The binder covered a largely hydrophobic surface on a peptidase S24/S26A/S26B/S26C domain-containing protein from Pseudomonadaceae: a loop rich in leucine and proline, a short helix, and neighbouring strands. It was an 83-residue minibinder with two helices joined by a loop.

Target sequence: MKEVESLHQKKKYALSNLTVGGRVRCPKSAQPSPSAYAITAEGDCLLPEYKSGDIMVFDPEKPPELGDLVVIWWKDETIQPLIKRLLLPLPPKKYWEAGGEAQMAICVEMLNPPETFIIKTSDVTAVHKVIHVIRT

Starting binder: QLLALFPSASSALKAETKEALKELFDFVERLKEAIEKIKKENSNVDPSIVEKYEKFAKKWAKIAKEEYEELKKKEEEKKKKKQ

Structure prediction before any mutation:
Amino acid sequence: MKEVESLHQKKKYALSNLTVGGRVRCPKSAQPSPSAYAITAEGDCLLPEYKSGDIMVFDPEKPPELGDLVVIWWKDETIQPLIKRLLLPLPPKKYWEAGGEAQMAICVEMLNPPETFIIKTSDVTAVHKVIHVIRT
Amino acid sequence: QLLALFPSASSALKAETKEALKELFDFVERLKEAIEKIKKENSNVDPSIVEKYEKFAKKWAKIAKEEYEELKKKEEEKKKKKQ
Repeated sequence: MKEVESLHQKKKYALSNLTVGGRVRCPKSAQPSPSAYAITAEGDCLLPEYKSGDIMVFDPEKPPELGDLVVIWWKDETIQPLIKRLLLPLPPKKYWEAGGEAQMAICVEMLNPPETFIIKTSDVTAVHKVIHVIRT
Repeated sequence: QLLALFPSASSALKAETKEALKELFDFVERLKEAIEKIKKENSNVDPSIVEKYEKFAKKWAKIAKEEYEELKKKEEEKKKKKQ
């Protein structure tokens, strides 16, 4: 068994908001729902504004608005989730599986360098809003 | 919302379709507004990317309109059959 695969899988699934090292405190003003969770940001190139070690709190029950940071979860669970800024409204979820001429897209922005990405909704299982960031 | 006012079983299907169409139209309108804001601010977006977004908005508007016309046609057919 490879040590790297164990760490990769553990890192991917152990980044749940409430299972590693105890609970994460979110300010009352952010009004986290019971479904809110946290992930520790990892990597040097995630966002210019946030660094590896910052803890991001997401809330699936809060609809993303334009300009929000969002996490994008892929249907392929082996692909690392993306954290980007939402540029255009999310299409209705019931049309995310549409293909061909009806293919819907999610449009997001990388902050540094500024660059726009278009993501097929058919590749995505969820998009969740960042409601709070704990700087470390 | 007065969702409890369904006149028939076929109305339940139409209400579901009407709600889906309303969501699609609302999305298209919000998409057009967001594109106009990006064009006005012109800060981080390449013009070729703006053109892609406008094409997406037109395509989704066309799909929504076609679905609306099909639903309207079916409703007219049902009214004639009942009379």

All structures and outcomes here were computed rather than measured, so even a plausible effect on binding is only a prediction. Each trial introduced mutations into the template, meaning the best design up to that point. Mutations are always in the binder, and the residues they contact belong to the target.

## Trial 1: R30F + Y53A

R30, on helix 1, rested on target P89, while Y53, on helix 2, lay against L88, C107 and I118. The pair was predicted to diminish binding sharply. No reliable pose emerged. Stripping the ring from position 53 probably left a hydrophobic patch uncovered, though R30F may have contributed.

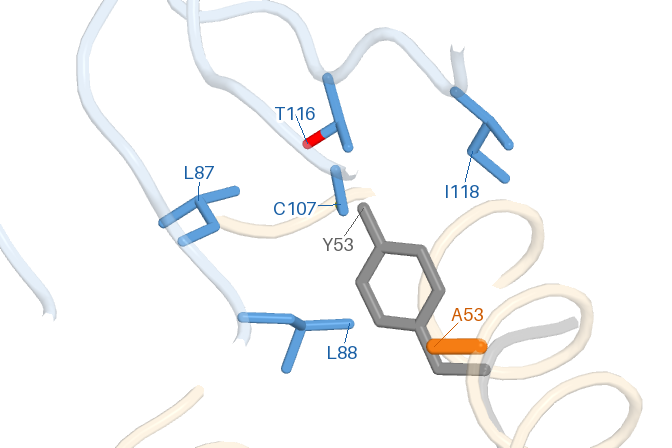
Y53A laid onto the earlier pose near target L88, C107 and I118, with the old side chain gray, the new one orange and target residues blue. These views use one predicted model apiece and draw its polar contacts as dashes; the description keeps to bonds found in a majority of the models.

## Trial 2: N42K + W60Y

N42, in the loop, had no lasting contact, and W60, on helix 2, leaned on target M104. The predicted effect was positive, and this became the template. K42 formed a salt bridge with target E109, while Y60 kept M104 and hydrogen-bonded to the A105 backbone. Binder K59 also bonded to the Q103 backbone. Either mutation could have helped by adding a polar anchor beside the hydrophobic contacts.

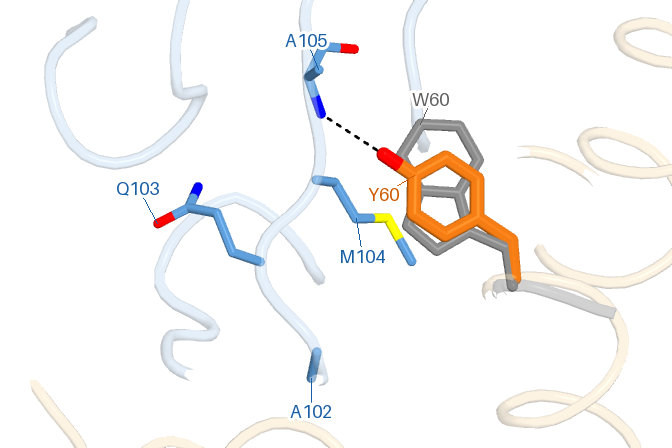
W60Y beside target Q103, M104 and A105.

## Trial 3: F27H + F56S

F27, on helix 1, covered the target loop from P89 to P92, and F56, on helix 2, sat on A105, C107 and I118. The variant was far inferior by the score. It could not be placed with confidence, probably because polar side chains poorly replaced phenyl rings on such nonpolar surfaces.

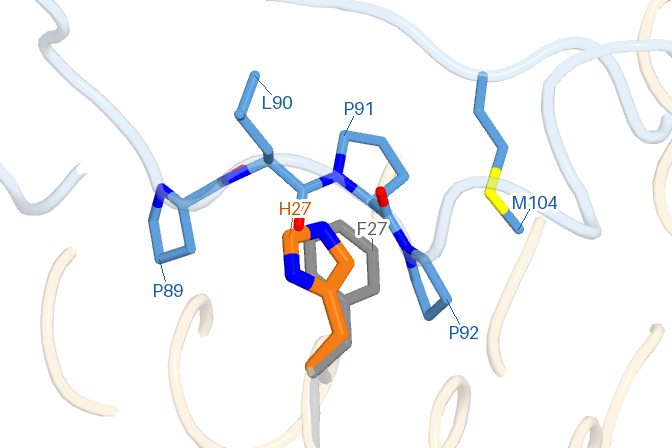
F27H laid onto the earlier pose, by target P89, L90, P91 and P92.

## Trial 4: A12R + K52H

A12, on helix 1, touched target A98, and K52, on helix 2, lay along I118. Together the mutations were predicted to diminish binding. R12 found no steady partner and H52 only grazed I118. Lysine's flexible hydrocarbon stem may have suited that isoleucine better, but the loss at position 12 could also have mattered.

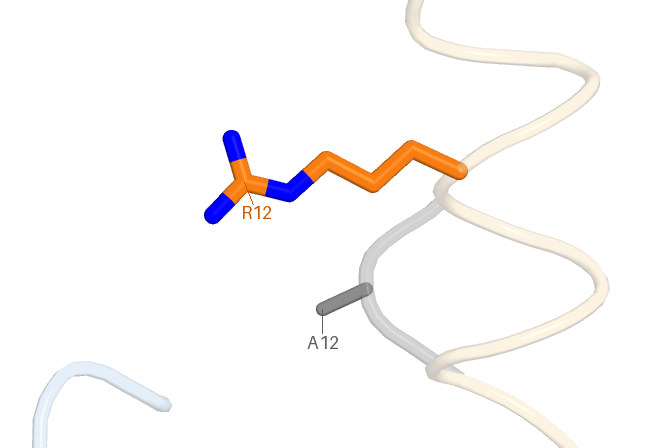
A12R, with the old binder laid onto the new pose and no target residue close enough to draw.

## Trial 5: T17E

T17, on helix 1, made no persistent contact with the target. Glutamate there was superior by the score and was carried forward. E17 made no steady contact either, but binder E67 now packed and hydrogen-bonded against target Y95, while binder L13 and A20 lost contacts with it. The benefit seemed indirect, and the contacts did not establish its cause.

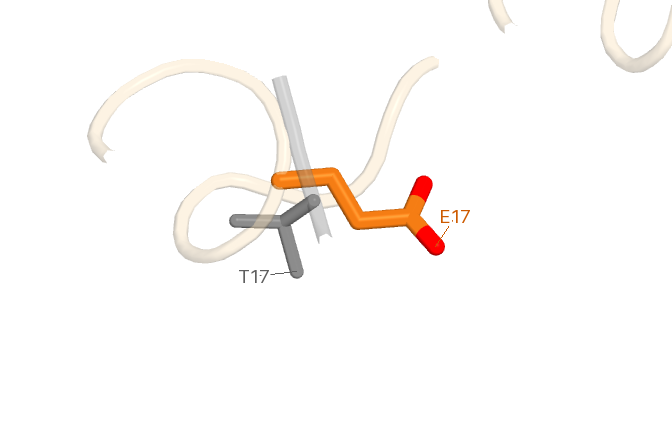
T17E, with no target residue near enough to draw.

## Trial 6: Y60W

Y60 packed against target M104 and bonded to the A105 backbone. Restoring tryptophan had a strongly negative predicted effect. W60 kept M104 but lacked the hydrogen bond, and the binder also lost F56's contact with I118 and K59's bond to Q103. This isolated change suggested that tyrosine's size and hydroxyl helped seat helix 2.

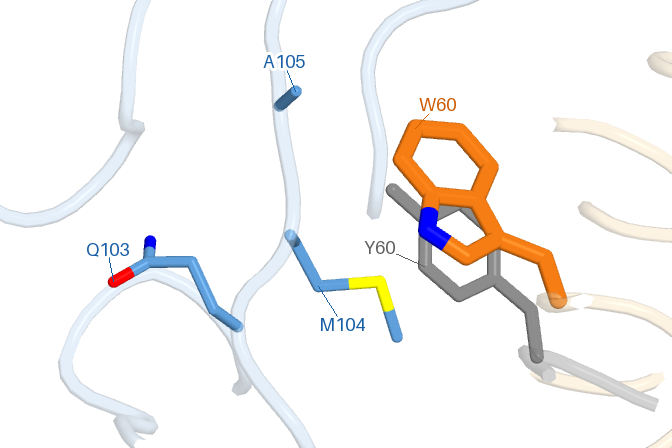
Y60W next to target Q103, M104 and A105.

## Trial 7: F27Q + Y53W

F27 lay over target P89 through P92, and Y53 now touched L87 as well as L88, C107 and I118. Binding was predicted to diminish greatly. No dependable pose was found. Glutamine offered the prolines no ring to stack on, and tryptophan may have crowded its site, but the two effects could not be separated.

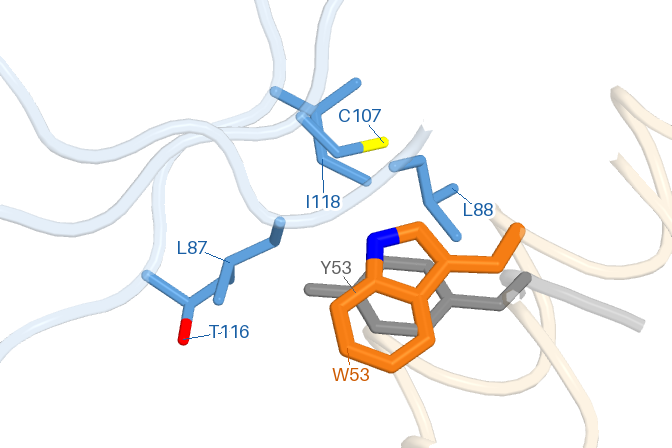
Y53W among target L87, L88, C107 and I118.

## Trial 8: Y53L + E67F

Y53 spanned target L87, L88, C107 and I118, while E67, on helix 2, packed and hydrogen-bonded against Y95. This design was inferior by the score. L53 reached only L88, and F67 merely brushed Y95. Leucine was apparently too short to bridge loop and strands, and phenylalanine could not supply glutamate's hydrogen bond.

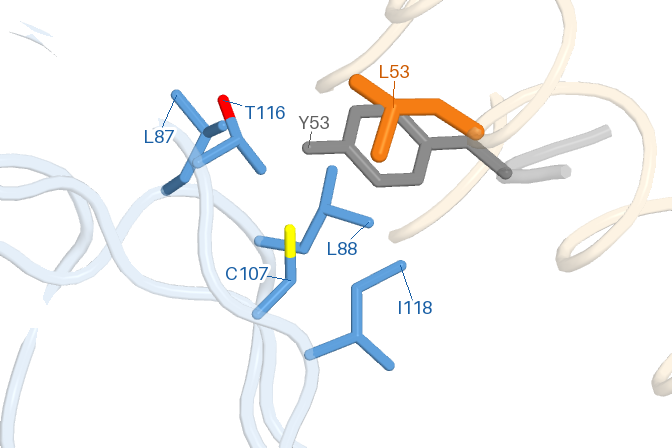
Y53L with target L87, L88, C107 and I118.

## Trial 9: I38T + F56R

I38, on helix 1, touched target L87, and F56 covered A105, C107 and I118. The predicted effect was large and negative. T38 let go of L87, R56 only skimmed A105 and I118, and binder K42 lost its salt bridge. Both mutations put polar groups against hydrophobic surface, which likely loosened the packing.

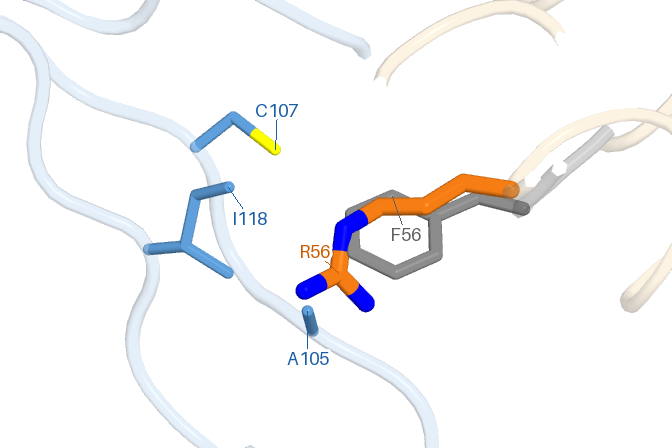
F56R facing target A105, C107 and I118.

## Trial 10: A34D

A34, on helix 1, sat against target P89. Aspartate was predicted to diminish binding substantially. D34 still touched P89 and also reached L66, but neither side chain could compensate a carboxylate. The cost of shielding that charge from water probably outweighed the extra contact.

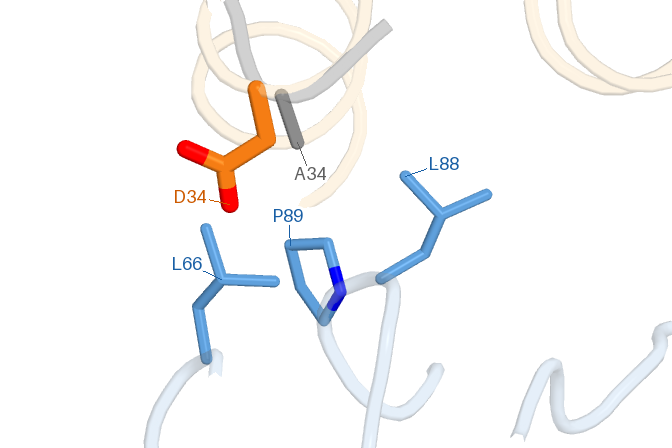
A34D near target L66, L88 and P89.

## Trial 11: N44H + Y53F

N44, in the loop, had no steady partner in the template, and Y53 lay on target L87, L88, C107 and I118. The pair was predicted to boost binding, and both mutations joined the template. H44 hydrogen-bonded to E109 and packed against L111, while F53 kept all of tyrosine's contacts. The gain could have come from the new loop anchor, from removing a hydroxyl in nonpolar surroundings, or from both.

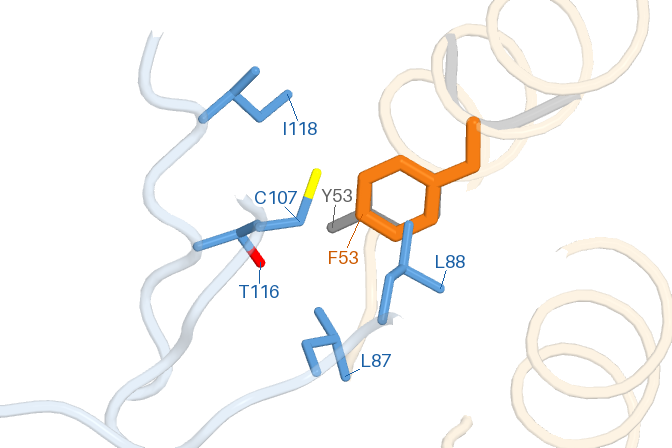
Y53F amid target L87, L88, C107 and I118.

## Trial 12: F53H + K59M

F53 contacted target L87, L88, C107 and I118, and K59, on helix 2, bonded to the Q103 backbone. By the score, the variant was inferior. H53 lost L87, M59 traded the hydrogen bond for packing on A102, and binder F56 slipped off C107 and I118. A smaller, more polar ring probably suited this patch less well, though the missing bond may also have counted.

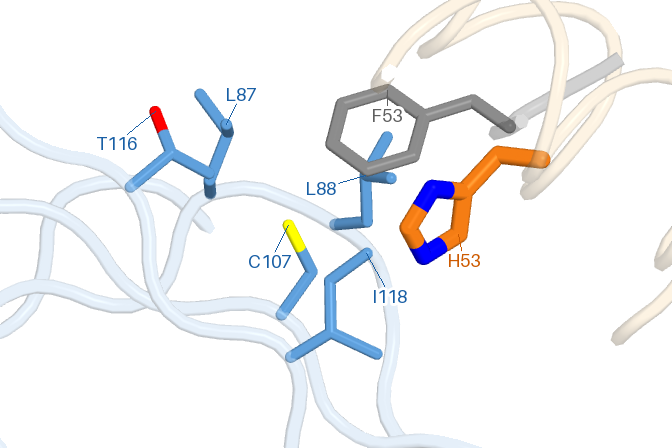
F53H against target L87, L88, C107 and I118.

## Trial 13: E23F + Y60I

E23, on helix 1, touched target P92, while Y60 held M104 and the A105 backbone. The predicted effect was strongly negative. F23 still met P92 and I60 still met M104, but the A105 bond was gone, and binder F56 and K59 lost contacts. The resemblance to Y60W pointed toward position 60, without clearing E23F.

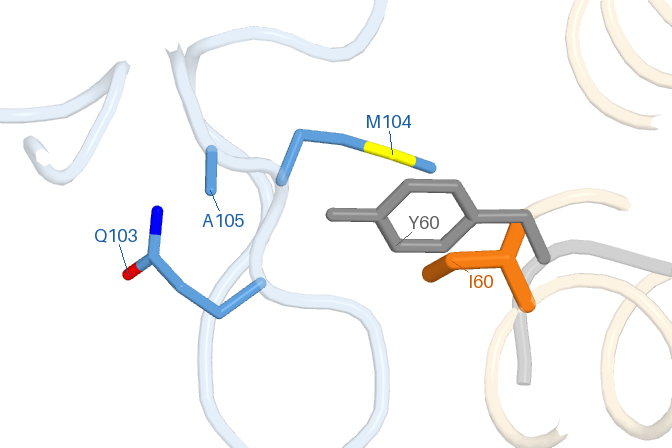
Y60I alongside target Q103, M104 and A105.

## Trial 14: F27I + E67W

F27 packed along target P89 to P92, and E67 engaged Y95. The resulting design was much inferior by the score. Its pose was too uncertain to interpret. Isoleucine, although hydrophobic, may have lacked the flat face that prolines favor, or the bulky tryptophan may have disturbed the contact with Y95.

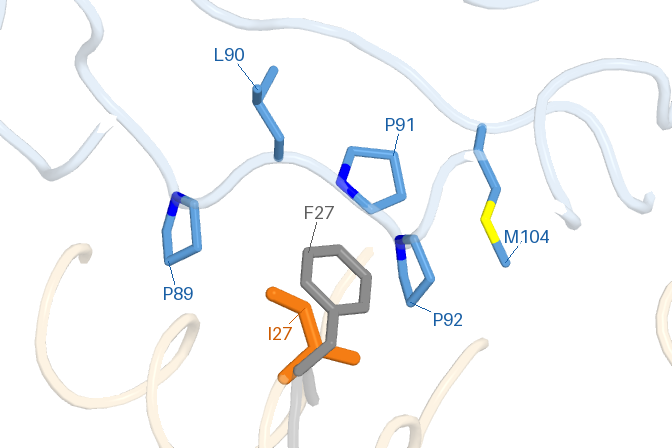
F27I by target P89, L90, P91 and P92.

## Trial 15: I38H + F56V

I38 rested on target L87, and F56 on A105, C107 and I118. These mutations were predicted to diminish binding markedly. H38 bonded to the L87 backbone, but V56 held no steady contact and binder K42 lost its salt bridge. Valine probably could not reach the strands, and the new hydrogen bond did not appear to compensate.

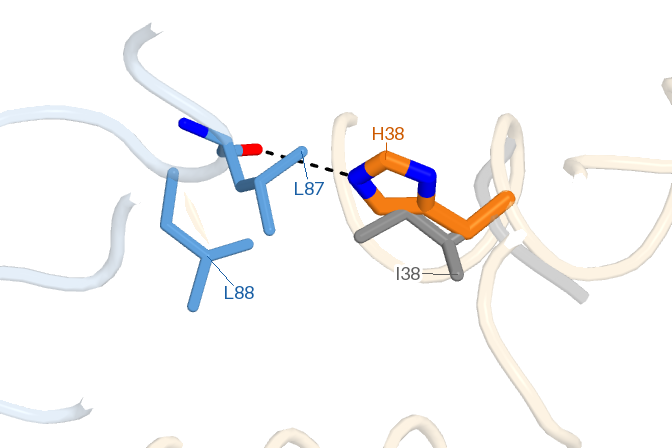
I38H beside target L87 and L88.

## Trial 16: K42N + Y60R

K42 lay against target L87 and paired with E109, while Y60 engaged M104 and A105. A large negative effect was predicted. N42 lost its partners, and R60 kept M104 but bonded to the backbone of E101 instead of A105. Binder F56 shifted from the strands onto M104. New salt bridges, from binder E23 to target K94 and binder K59 to target E101, seemingly could not offset these losses.

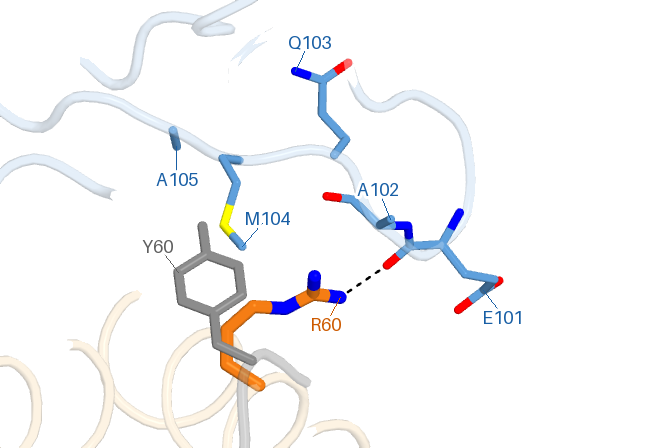
Y60R near target E101, M104 and A105.

## Trial 17: H44Y

H44 hydrogen-bonded to target E109 and leaned on L111. The predicted effect of tyrosine was essentially neutral, so histidine stayed. Y44 preserved both interactions and also touched P114, suggesting that either ring with a hydrogen-bond donor could serve here.

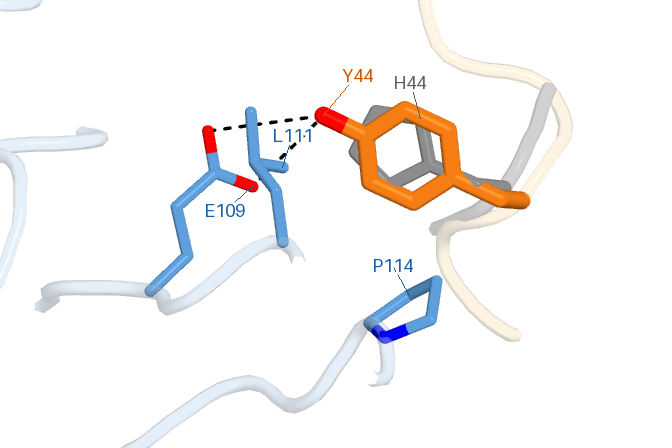
H44Y with target E109, L111 and P114.

## Trial 18: L24I

L24, on helix 1, packed against target Y95. Isoleucine left the score practically unchanged, and leucine was retained. I24 made the same contact, so the branching of the side chain seemed to matter little.

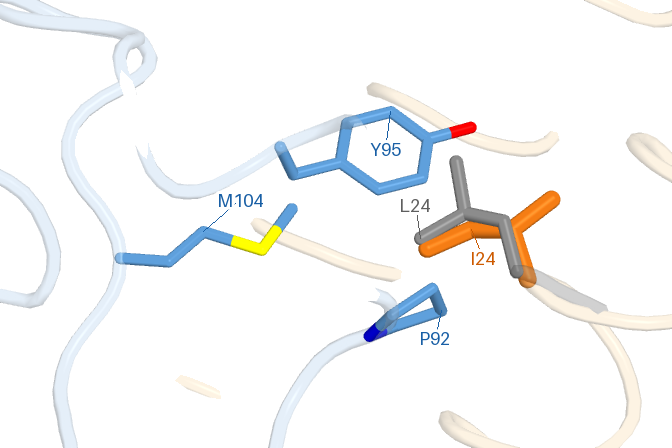
L24I near target P92, Y95 and M104.

## What the target wants

The best design came from trial 11 and carried T17E + N42K + N44H + Y53F + W60Y. It was far superior to the start by the score, with a confidently predicted interface.

Final binder: QLLALFPSASSALKAEEKEALKELFDFVERLKEAIEKIKKEKSHVDPSIVEKFEKFAKKYAKIAKEEYEELKKKEEEKKKKKQ

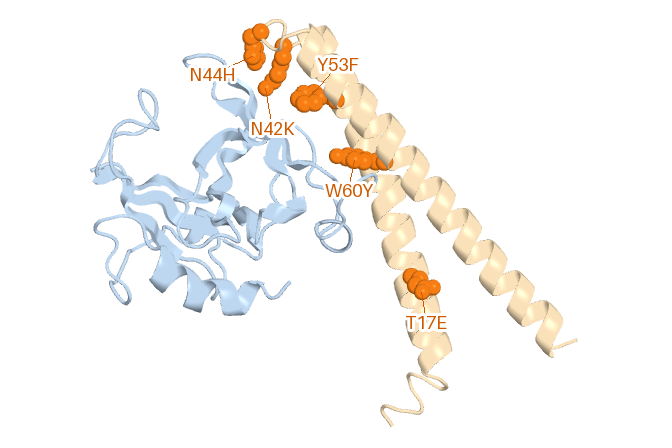
The final complex, with the target pale blue, the binder pale orange and the side chains that differ from the start as orange spheres.

The predictions favored an aromatic core in the binder: F27 over the target's P89 to P92 loop, F53 across L87, L88, C107 and I118, and F56 on A105, C107 and I118. These positions were only ever mutated alongside others, so the case rested on a recurring pattern. The clearest preference was for tyrosine at position 60, packing on target M104 while bonding to the A105 backbone.

Around that core, the favored design kept a small, uncharged A34 against target P89, a hydrophobic I38 on L87, and leucine at position 24, where isoleucine did about as well. Its polar anchors were K42 and a hydrogen-bonding ring at position 44 for target E109, K59 for the Q103 backbone, and E67 for Y95. Glutamate at position 17 was favored without a steady contact of its own.

The predictions argued against replacing the core rings with smaller or polar side chains, placing charge against the target's prolines and leucines as A34D did, and giving up the bond to A105 for packing alone.